Questions on a nanobody that binds a sigma-70 family sigma factor

The target is a sigma-70 family RNA polymerase sigma factor from Cytobacillus oceanisediminis, possibly a single domain of it.

Target sequence: MESFEQVAAQYEPMIHQIIRSLSIYKNQEEYFQIALIRLWEAWNLFDHTQGKFLTFAYTIVKQKLIDELRKTRMQKNSTCHPE

Starting nanobody, the first template: QVQLQESGGGLVQPGGSLRLSCAASGRLFNIIGVSWFRQAPGKEREFVAVALRGGSRTFYADSVQGRFTVSRDDAKNTVYLQMNSLKPEDTAVYYCAITQRLSSTSFYIYWGQGTQVTVSS

Folding the sequences together gives this model.
């Protein structure tokens, strides 16, 4: 039976591809850690009888990183509370 | 070579508080993040909280958001999990984990041995 560490090593290239596709140039290792945690959650949620973990994991991890990018940008922009 | 030891677990009444500590021994470098996980009997080990490399960014599982706080004391090489408003559902063995970057294509996860938290009415 596969451990999460074995699964995560298999999917590390996917995580790097997502980070690159989102043009994340700073704090890449923080986003990697966030992605690892989301991959862990995806692994636990996935119905392994379905057989499409890669597609499921890609979607969920990418969406998580997009959400975190938005939070980071809003926090920097909202230090003056422009609204 | 690197060892993690959790402490601070115990028995507490619902609504109570506990503070867990995770002390690291050995040489740690290139740390991406420090996390807390938990495992209840018969369940998968699940994510609880993470403190990222910069120290200012933290994330929590939805089930503990607003009740738990993770923090780091880098001078003491120690990570903390403050747990407030505890519920019976929080009963589990709590593990700390450290993610270390080894190379551009590899990483390692160190796990502690766990500390039991029991919330019982």
């Amino acid at each position: 039976m596969e451990s999460f560490e074995q699964v995560a090593a298999q999917y590390e290239p996917m995580i790097h591809q997502i980070i690159r596709s989102l043009s994340i140039y700073k704090n890449q290792e923080e986003y990697f850690q966030i992605a690892l945690i989301r991959l862990w959650e995806a692994w636990n949620l996935f119905d392994h009888t379905q057989g499409k973990f890669l597609t499921f994991a890609y979607t969920i991890v990418k969406q998580k990183l997009i959400d975190e990018l938005r939070k980071t940008r809003m926090q920097k922009n909202s230090t003056c509370h422009p609204e | 070579q690197v060892q993690l030891q959790e402490s601070g677990g115990g028995l507490v009444q619902p609504g109570g508080s506990l503070r867990l500590s995770c002390a690291a021994s050995g040489r740690l470098f290139n740390i991406i993040g420090v996390s807390w996980f938990r495992q209840a009997p018969g369940k998968e080990r699940e994510f609880v909280a993470v403190a990222l490399r910069g120290g200012s960014r933290t994330f929590y599982a939805d089930s503990v958001q607003g009740r738990f706080t993770v923090s780091r004391d880098d001078a003491k090489n120690t990570v903390y999990l403050q747990m407030n408003s505890l519920k019976p559902e929080d009963t589990a063995v709590y593990y700390c984990a450290i993610t270390q970057r080894l190379s551009s294509t590899s990483f390692y996860i160190y796990w502690g041995q766990g500390t039991q938290v029991t919330v019982s009415s």

Both the structures and the binding effects described here are computed from models, and no experiment has yet tested them; residues are numbered sequentially along each chain.

How does the template respond to p.Gly33Asn in CDR1 together with p.Arg101Lys in CDR3? The mutant is far inferior by the score, so the template stays. In the template, binder Gly33 only grazes target Gln33, while binder Arg101 forms salt bridges with target Glu12 and Glu29. The mutant has no reliably placed interface, so its new contacts cannot be read. Lysine keeps the positive charge, so loss of charge cannot be the explanation, and the contacts leave the cause open.

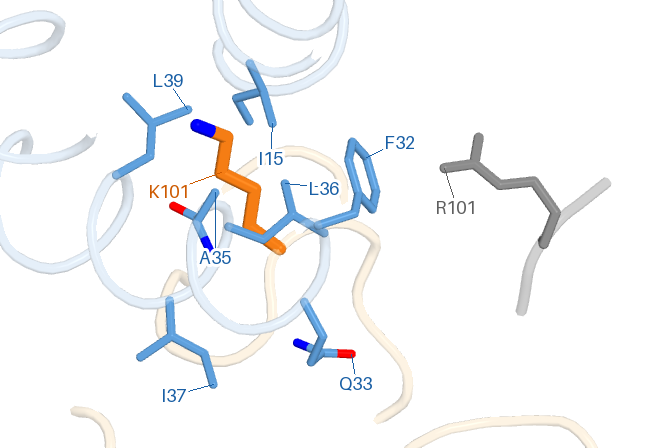
Close-up of p.Arg101Lys laid onto the template's pose, with the old side chain in gray, the new one in orange and target residues, including Phe32, Gln33 and Leu36, in blue. Here and below, any dashes link polar atoms that lie close in one sampled model; the text follows the consensus of the predictions, so the two can differ.

What happens when p.Ser35Thr in CDR1 is paired with p.Phe107Met in CDR3? This mutant is predicted to diminish binding greatly, and the template is unchanged. Binder Ser35 has only slight contact with target Gln33 and Ile37. Binder Phe107 does much more, nestling against target Ala8, Ala9, Glu12, Phe32 and Leu36. The model gives the mutant no dependable pose. Methionine is oily but lacks an aromatic ring, which may matter here, though the threonine could share the blame.

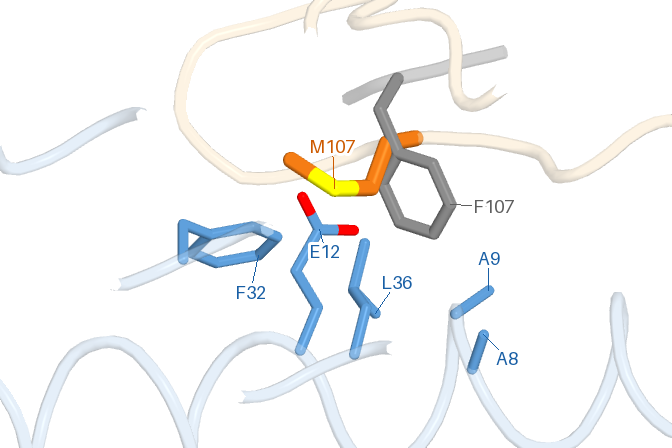
Close-up of p.Phe107Met with target residues Ala8, Ala9, Glu12, Phe32 and Leu36.

Can the template take p.Gly33Leu in CDR1 and p.Arg57Tyr in CDR2? The modelled interface deteriorates sharply, and the template holds its place. Binder Arg57 starts with salt bridges to target Glu30 and Glu68 and a hydrogen bond to target Thr72; binder Gly33 makes only marginal contact with target Gln33. No trustworthy arrangement emerges for the mutant. A likely contributor is that tyrosine carries no positive charge to pair with the two glutamates, but the leucine at 33 arrives at the same time.

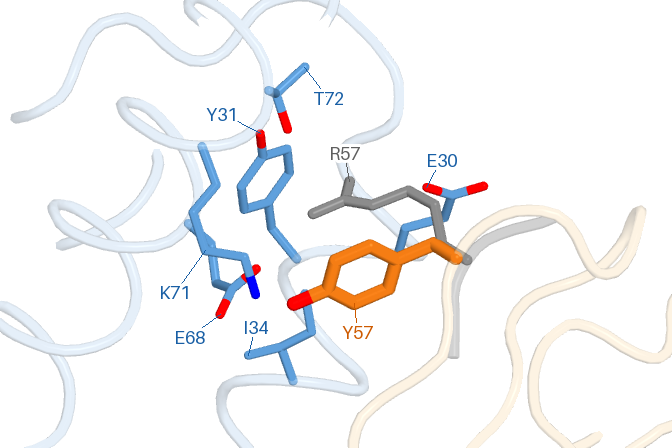
Close-up of p.Arg57Tyr laid onto the template's pose, with target residues including Glu30, Tyr31, Glu68 and Thr72.

What do p.Phe59Val in CDR2 and p.Thr99Leu in CDR3 do together? The mutant outperforms the template in silico and becomes the new template. Val59 keeps the packing of Phe59 against target Ile34 and Glu68. Thr99 hydrogen-bonds to target Gln33; Leu99 bonds to the same residue through its backbone and also rests on target Trp40. Elsewhere, binder Arg53 gains a salt bridge with target Glu29, while binder Ile32 loses its packing on target Phe32. The oily leucine probably suits the aromatic tryptophan, but the two replacements are not separated.

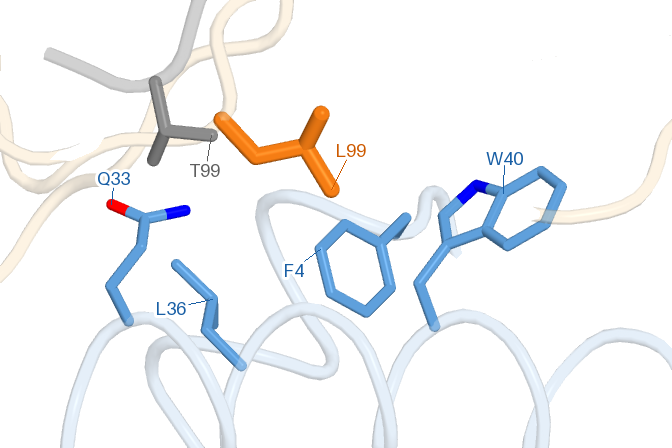
Close-up of p.Thr99Leu, with the old binder laid onto the new pose and target residues Phe4, Gln33, Leu36 and Trp40.

How does the new template fare with p.Ser56Thr in CDR2 and both p.Leu99Arg and p.Phe107Leu in CDR3? The mutant underperforms in silico by a wide margin, so it is not carried forward. Binder Ser56 has no lasting contact with the target at this stage. Leu99 supplies its backbone hydrogen bond to target Gln33 and its packing on target Trp40, and Phe107 fills its place among target Ala8, Ala9, Glu12, Phe32 and Leu36. The mutant's own contacts are too uncertain to describe. Arginine puts a charge where an oily side chain had been, which may be part of the trouble.

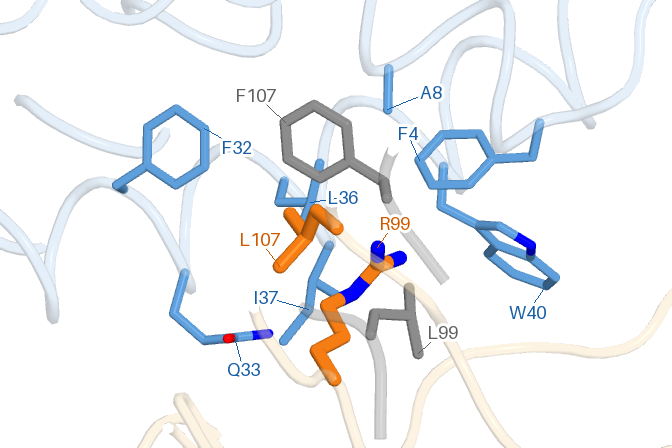
Close-up of p.Leu99Arg and p.Phe107Leu laid onto the template's pose, with target residues including Ala8, Phe32, Gln33, Leu36 and Trp40.

What follows from p.Arg101Asp and p.Tyr108Leu, both in CDR3? By the score this mutant is greatly inferior, and the template remains. Arg101 now has its salt bridge with target Glu12, whereas Tyr108 has only a glancing contact with target Glu5. The mutant settles into no convincing pose. Aspartate is negative, so it would be expected to repel Glu12 where arginine attracts it. The effect of leucine at 108 cannot be separated out.

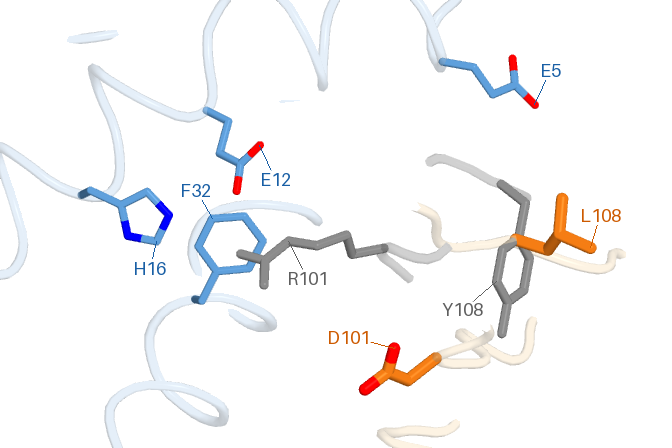
Close-up of p.Arg101Asp and p.Tyr108Leu laid onto the template's pose, with target residues Glu5, Glu12, His16 and Phe32.

Does the interface accept p.Val50Pro in CDR2 with p.Ile109Lys in CDR3? Binding is predicted to diminish strongly, and the template is kept. Val50 packs against target Ile37, and Ile109 against target Phe4 and Glu5. With the replacements in place, the model cannot position the binder with confidence. Proline restricts the backbone and may disturb its loop. Lysine could in principle attract Glu5, but the pair as a whole gains nothing from that.

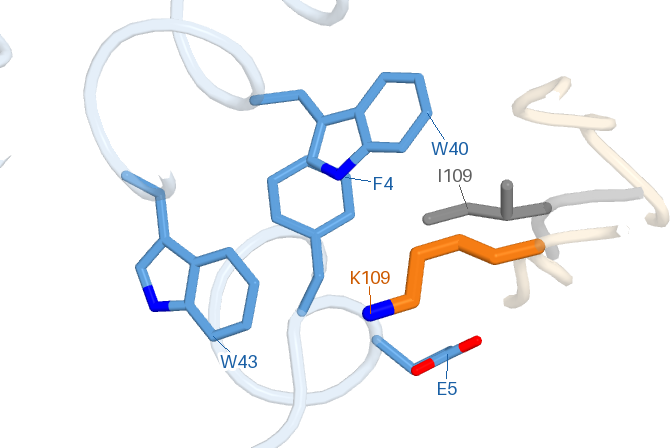
Close-up of p.Ile109Lys with target residues Phe4, Glu5, Trp40 and Trp43.

What if three oily residues are exchanged for other oily ones: p.Ile32Val in CDR1, with p.Leu99Val and p.Ile109Leu in CDR3? The modelled interface deteriorates markedly, and the template stands. Ile32 lies against target Glu29 and Gln33, Leu99 against target Trp40 with its backbone bonded to Gln33, and Ile109 against target Phe4 and Glu5. None of the replacement contacts can be assigned reliably. Valine is smaller than either residue it replaces, so lost packing is a plausible reason, though no single replacement can be singled out.

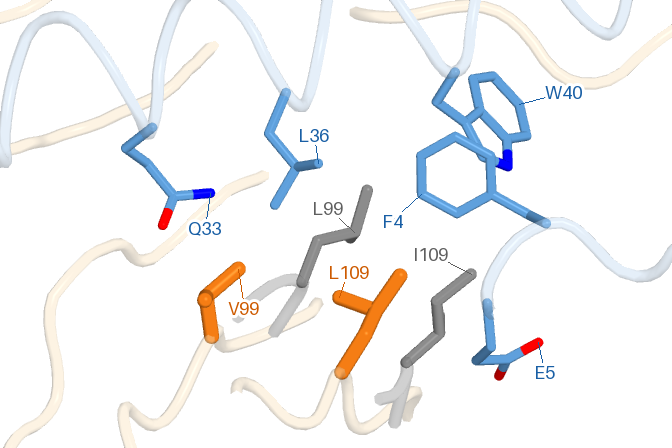
Close-up of p.Leu99Val and p.Ile109Leu laid onto the template's pose, with target residues Phe4, Glu5, Gln33, Leu36 and Trp40.

How does p.Gly33Leu in CDR1 behave beside p.Leu99Glu in CDR3? The mutant is far below the template by the score and is set aside. Gly33 lightly meets target Gln33; Leu99 offers the same target residue a backbone hydrogen bond and covers part of target Trp40. Once again no pose can be trusted after the change. Glutamate trades an oily surface for a negative charge beside Trp40, a probable handicap, but leucine at 33 is changed alongside it.

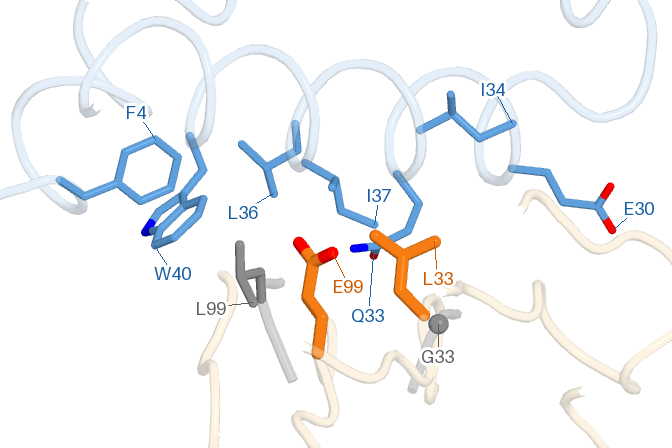
Close-up of p.Leu99Glu and p.Gly33Leu laid onto the template's pose, with target residues including Glu30, Gln33, Ile34 and Trp40.

What is the effect of p.Gly33Asn in CDR1 combined with p.Leu52Met in CDR2? This mutant is predicted to boost binding, and it becomes the template. Gly33 barely reaches target Gln33, whereas Asn33 hydrogen-bonds to it and packs against it. Met52 preserves the contacts of Leu52 with target Glu30, Gln33 and Ile34. Binder Ile32 gives up its packing on target Glu29 and Gln33, while the backbone of binder Phe47 gains a hydrogen bond to target Glu41. Asparagine's polar side chain, absent in glycine, plausibly helps beside polar Gln33, although methionine may contribute too.

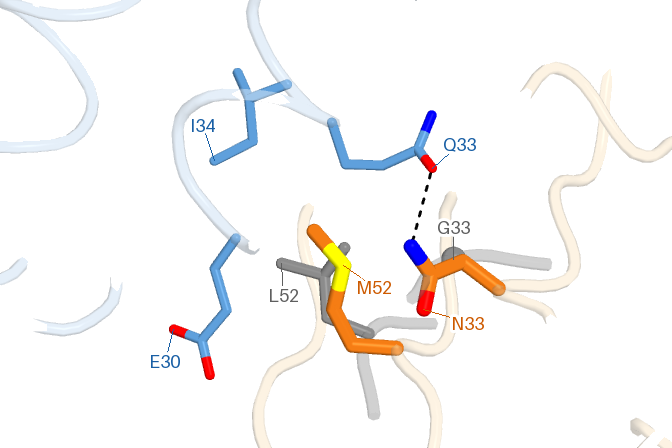
Close-up of p.Leu52Met and p.Gly33Asn with target residues Glu30, Gln33 and Ile34.

Can p.Arg53Trp in CDR2 and p.Arg101Gly in CDR3 be tolerated? The mutant underperforms heavily in silico, leaving the template in place. Here the model does give a readable pose. Arg53 loses its salt bridge with target Glu29, and Trp53 finds no stable partner. Arg101 both packs on and forms a salt bridge with target Glu12, which Gly101 merely brushes. Binder Arg57 gains a side-chain hydrogen bond to the backbone of target Glu68, but that does not rescue the score. The likeliest reason is the removal of two positive charges that face acidic residues.

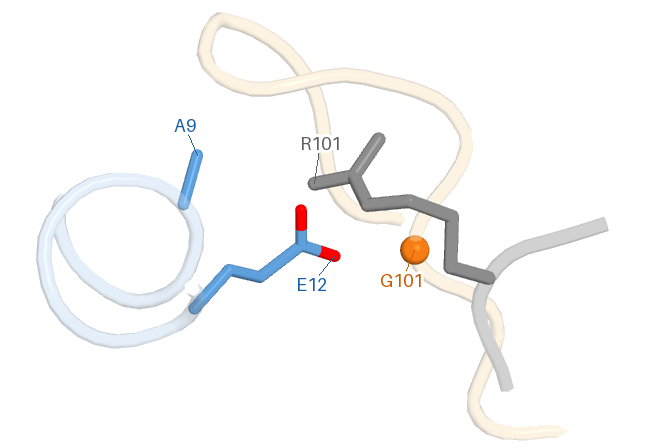
Close-up of p.Arg101Gly with target residues Ala9 and Glu12.

What do three CDR3 replacements, p.Leu102Ser, p.Thr105Asn and p.Ile109Val, achieve together? The modelled interface improves, and the mutant becomes the template. Position 102 has no steady contact with the target before or after. Thr105 has none either, but Asn105 forms a hydrogen bond to target Glu12 through its backbone. Ile109 sits on target Phe4, while Val109 sits on target Glu5. Binder Arg101 also gains packing on target Phe32, as binder Leu99 loses its contact with target Phe4. The contacts do not show which replacement matters most.

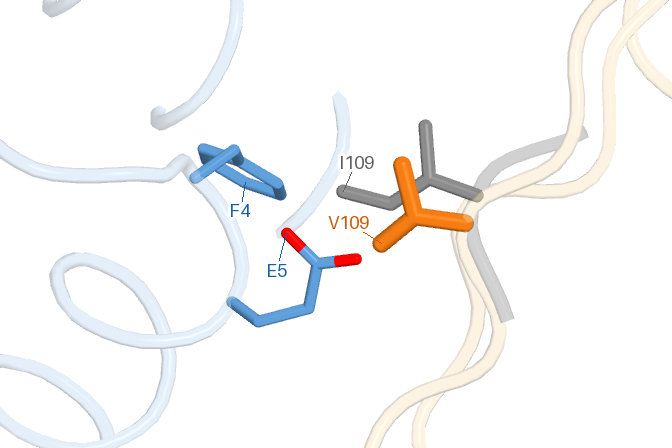
Close-up of p.Ile109Val with target residues Phe4 and Glu5.

How does p.Ser35Arg in CDR1 fare with p.Phe107Tyr in CDR3? It is predicted to diminish binding severely, and the template is retained. Ser35 hardly meets target Ile37, while Phe107 packs among target Ala8, Ala9, Glu12, Phe32 and Leu36. The mutant yields no pose firm enough to interpret. Tyrosine keeps the ring but adds a polar hydroxyl in largely oily surroundings; that may be unfavorable, yet the bulky, charged arginine is an equally open suspect.

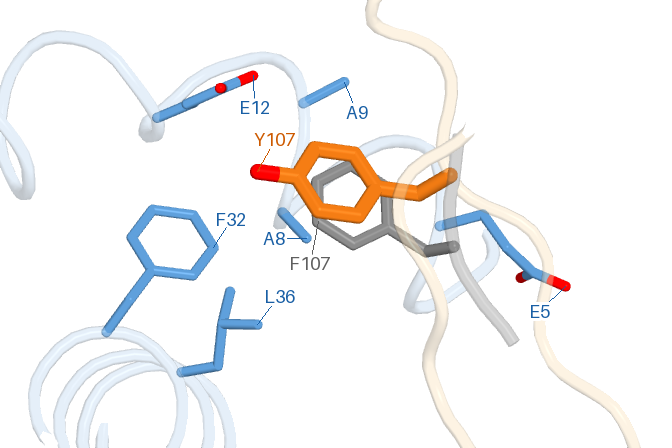
Close-up of p.Phe107Tyr with target residues including Ala8, Ala9, Glu12, Phe32 and Leu36.

Do p.Ser56Gly in CDR2 and p.Ser104Met in CDR3 shift the balance? The mutant is about level with the template by the score, so the template is not replaced. Ser56 hydrogen-bonds to target Glu30, and Gly56 scarcely touches it. Ser104 has a faint contact with target Glu12 that Met104 does not keep. The backbone of binder Arg57 picks up a hydrogen bond to Glu30, which may offset the one lost at 56.

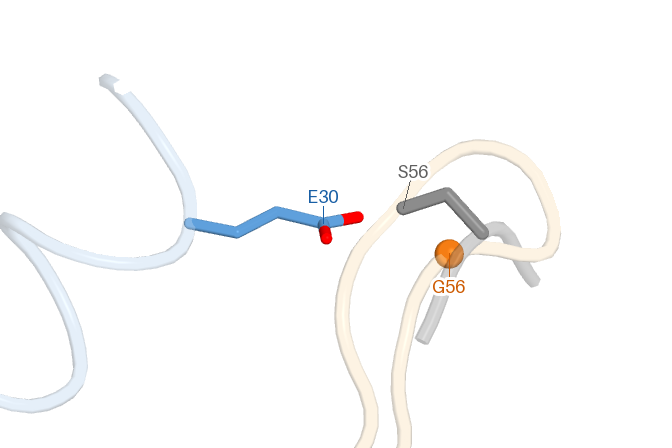
Close-up of p.Ser56Gly with target residue Glu30.

What happens with p.Asn33Gly in CDR1, p.Met52Leu in CDR2 and p.Leu99Thr in CDR3? The mutant is vastly inferior by the score, and the template survives. Asn33 hydrogen-bonds to and packs on target Gln33, but Gly33 only skims it. Leu52 reproduces the contacts of Met52 with target Glu30, Gln33 and Ile34. Thr99 hydrogen-bonds to and packs on Gln33 but loses Leu99's hold on target Trp40. Threonine is smaller and more polar, which may explain that loss; the share of each replacement stays unknown.

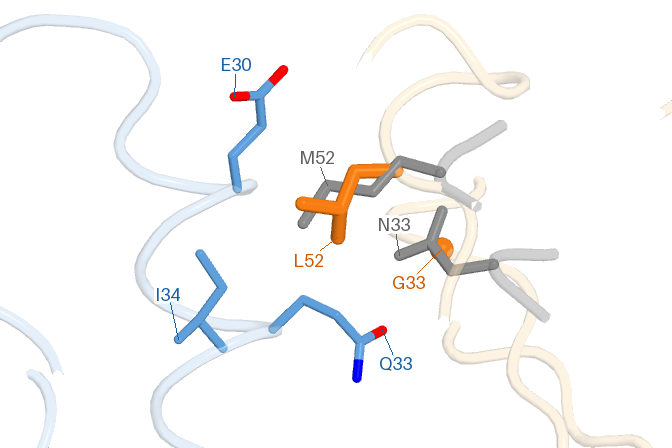
Close-up of p.Met52Leu and p.Asn33Gly with target residues Glu30, Gln33 and Ile34.

What do p.Gln100Met and p.Val109Ala, both in CDR3, bring? The mutant underperforms the template in silico, plainly though not drastically, and is not adopted. Gln100 and Met100 alike have only light contact with target Gln33 and Leu36. Val109 packs on target Glu5, which Ala109 barely meets, and the backbone of binder Asn105 loses its hydrogen bond to target Glu12. Alanine's smaller side chain probably accounts for the weaker contact at 109, but the drop belongs to the pair.

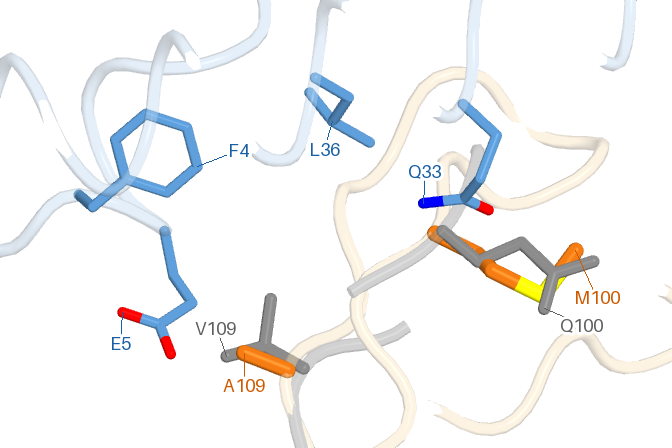
Close-up of p.Val109Ala and p.Gln100Met with target residues Phe4, Glu5, Gln33 and Leu36.

The best design overall is therefore the template formed by p.Leu102Ser, p.Thr105Asn and p.Ile109Val on top of the earlier gains. It also carries p.Gly33Asn, p.Leu52Met, p.Phe59Val and p.Thr99Leu, and it is predicted to be far superior to the starting nanobody.

Final nanobody: QVQLQESGGGLVQPGGSLRLSCAASGRLFNIINVSWFRQAPGKEREFVAVAMRGGSRTVYADSVQGRFTVSRDDAKNTVYLQMNSLKPEDTAVYYCAILQRSSSNSFYVYWGQGTQVTVSS

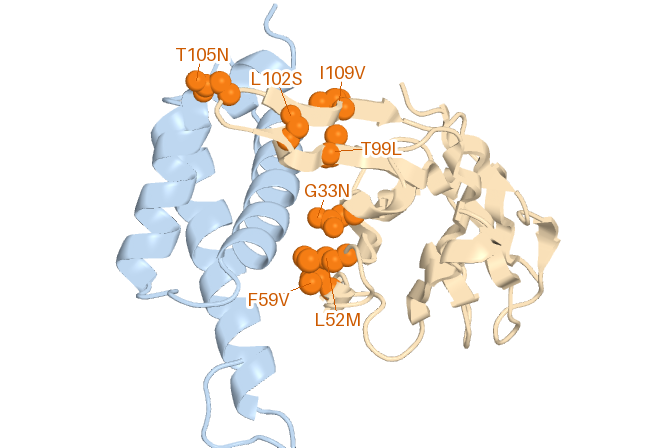
The whole final complex, with the target in pale blue, the binder in pale orange and the side chains that differ from the start as orange spheres.

What, then, does this target want from a binder? The predictions favor positive charge opposite its glutamates: binder Arg53 facing Glu29, Arg57 facing Glu30 and Glu68, and Arg101 facing Glu12. At 101, lysine, aspartate and glycine all appear in much weaker mutants, so charge alone may not be enough, though each has a companion replacement.

The predictions also favor oily side chains where the target is oily. Phe107 fits among Ala8, Ala9, Phe32 and Leu36, and methionine, leucine and tyrosine there all accompany large losses. Leu99 suits Trp40 better than the arginine, valine, glutamate or threonine tried in later mutants. Met52 and Val59 cover Ile34, and Val109 appears preferable to alanine. All of these comparisons involve combined replacements.

Next to target Gln33, a polar Asn33 looks useful: it features in one clear gain, and both mutants with leucine there fare badly. Yet asparagine also appears in the failed pairing with Lys101, so its value may depend on its partners.

It seems wise to avoid removing the arginines that face acidic residues, placing a charge at 99, or putting proline at 50. Ser35 is best left alone for now, since both of its replacements coincide with large losses, though Phe107 changes each time as well. Position 56 looks more forgiving, as glycine there, alongside methionine at 104, leaves the prediction almost unchanged.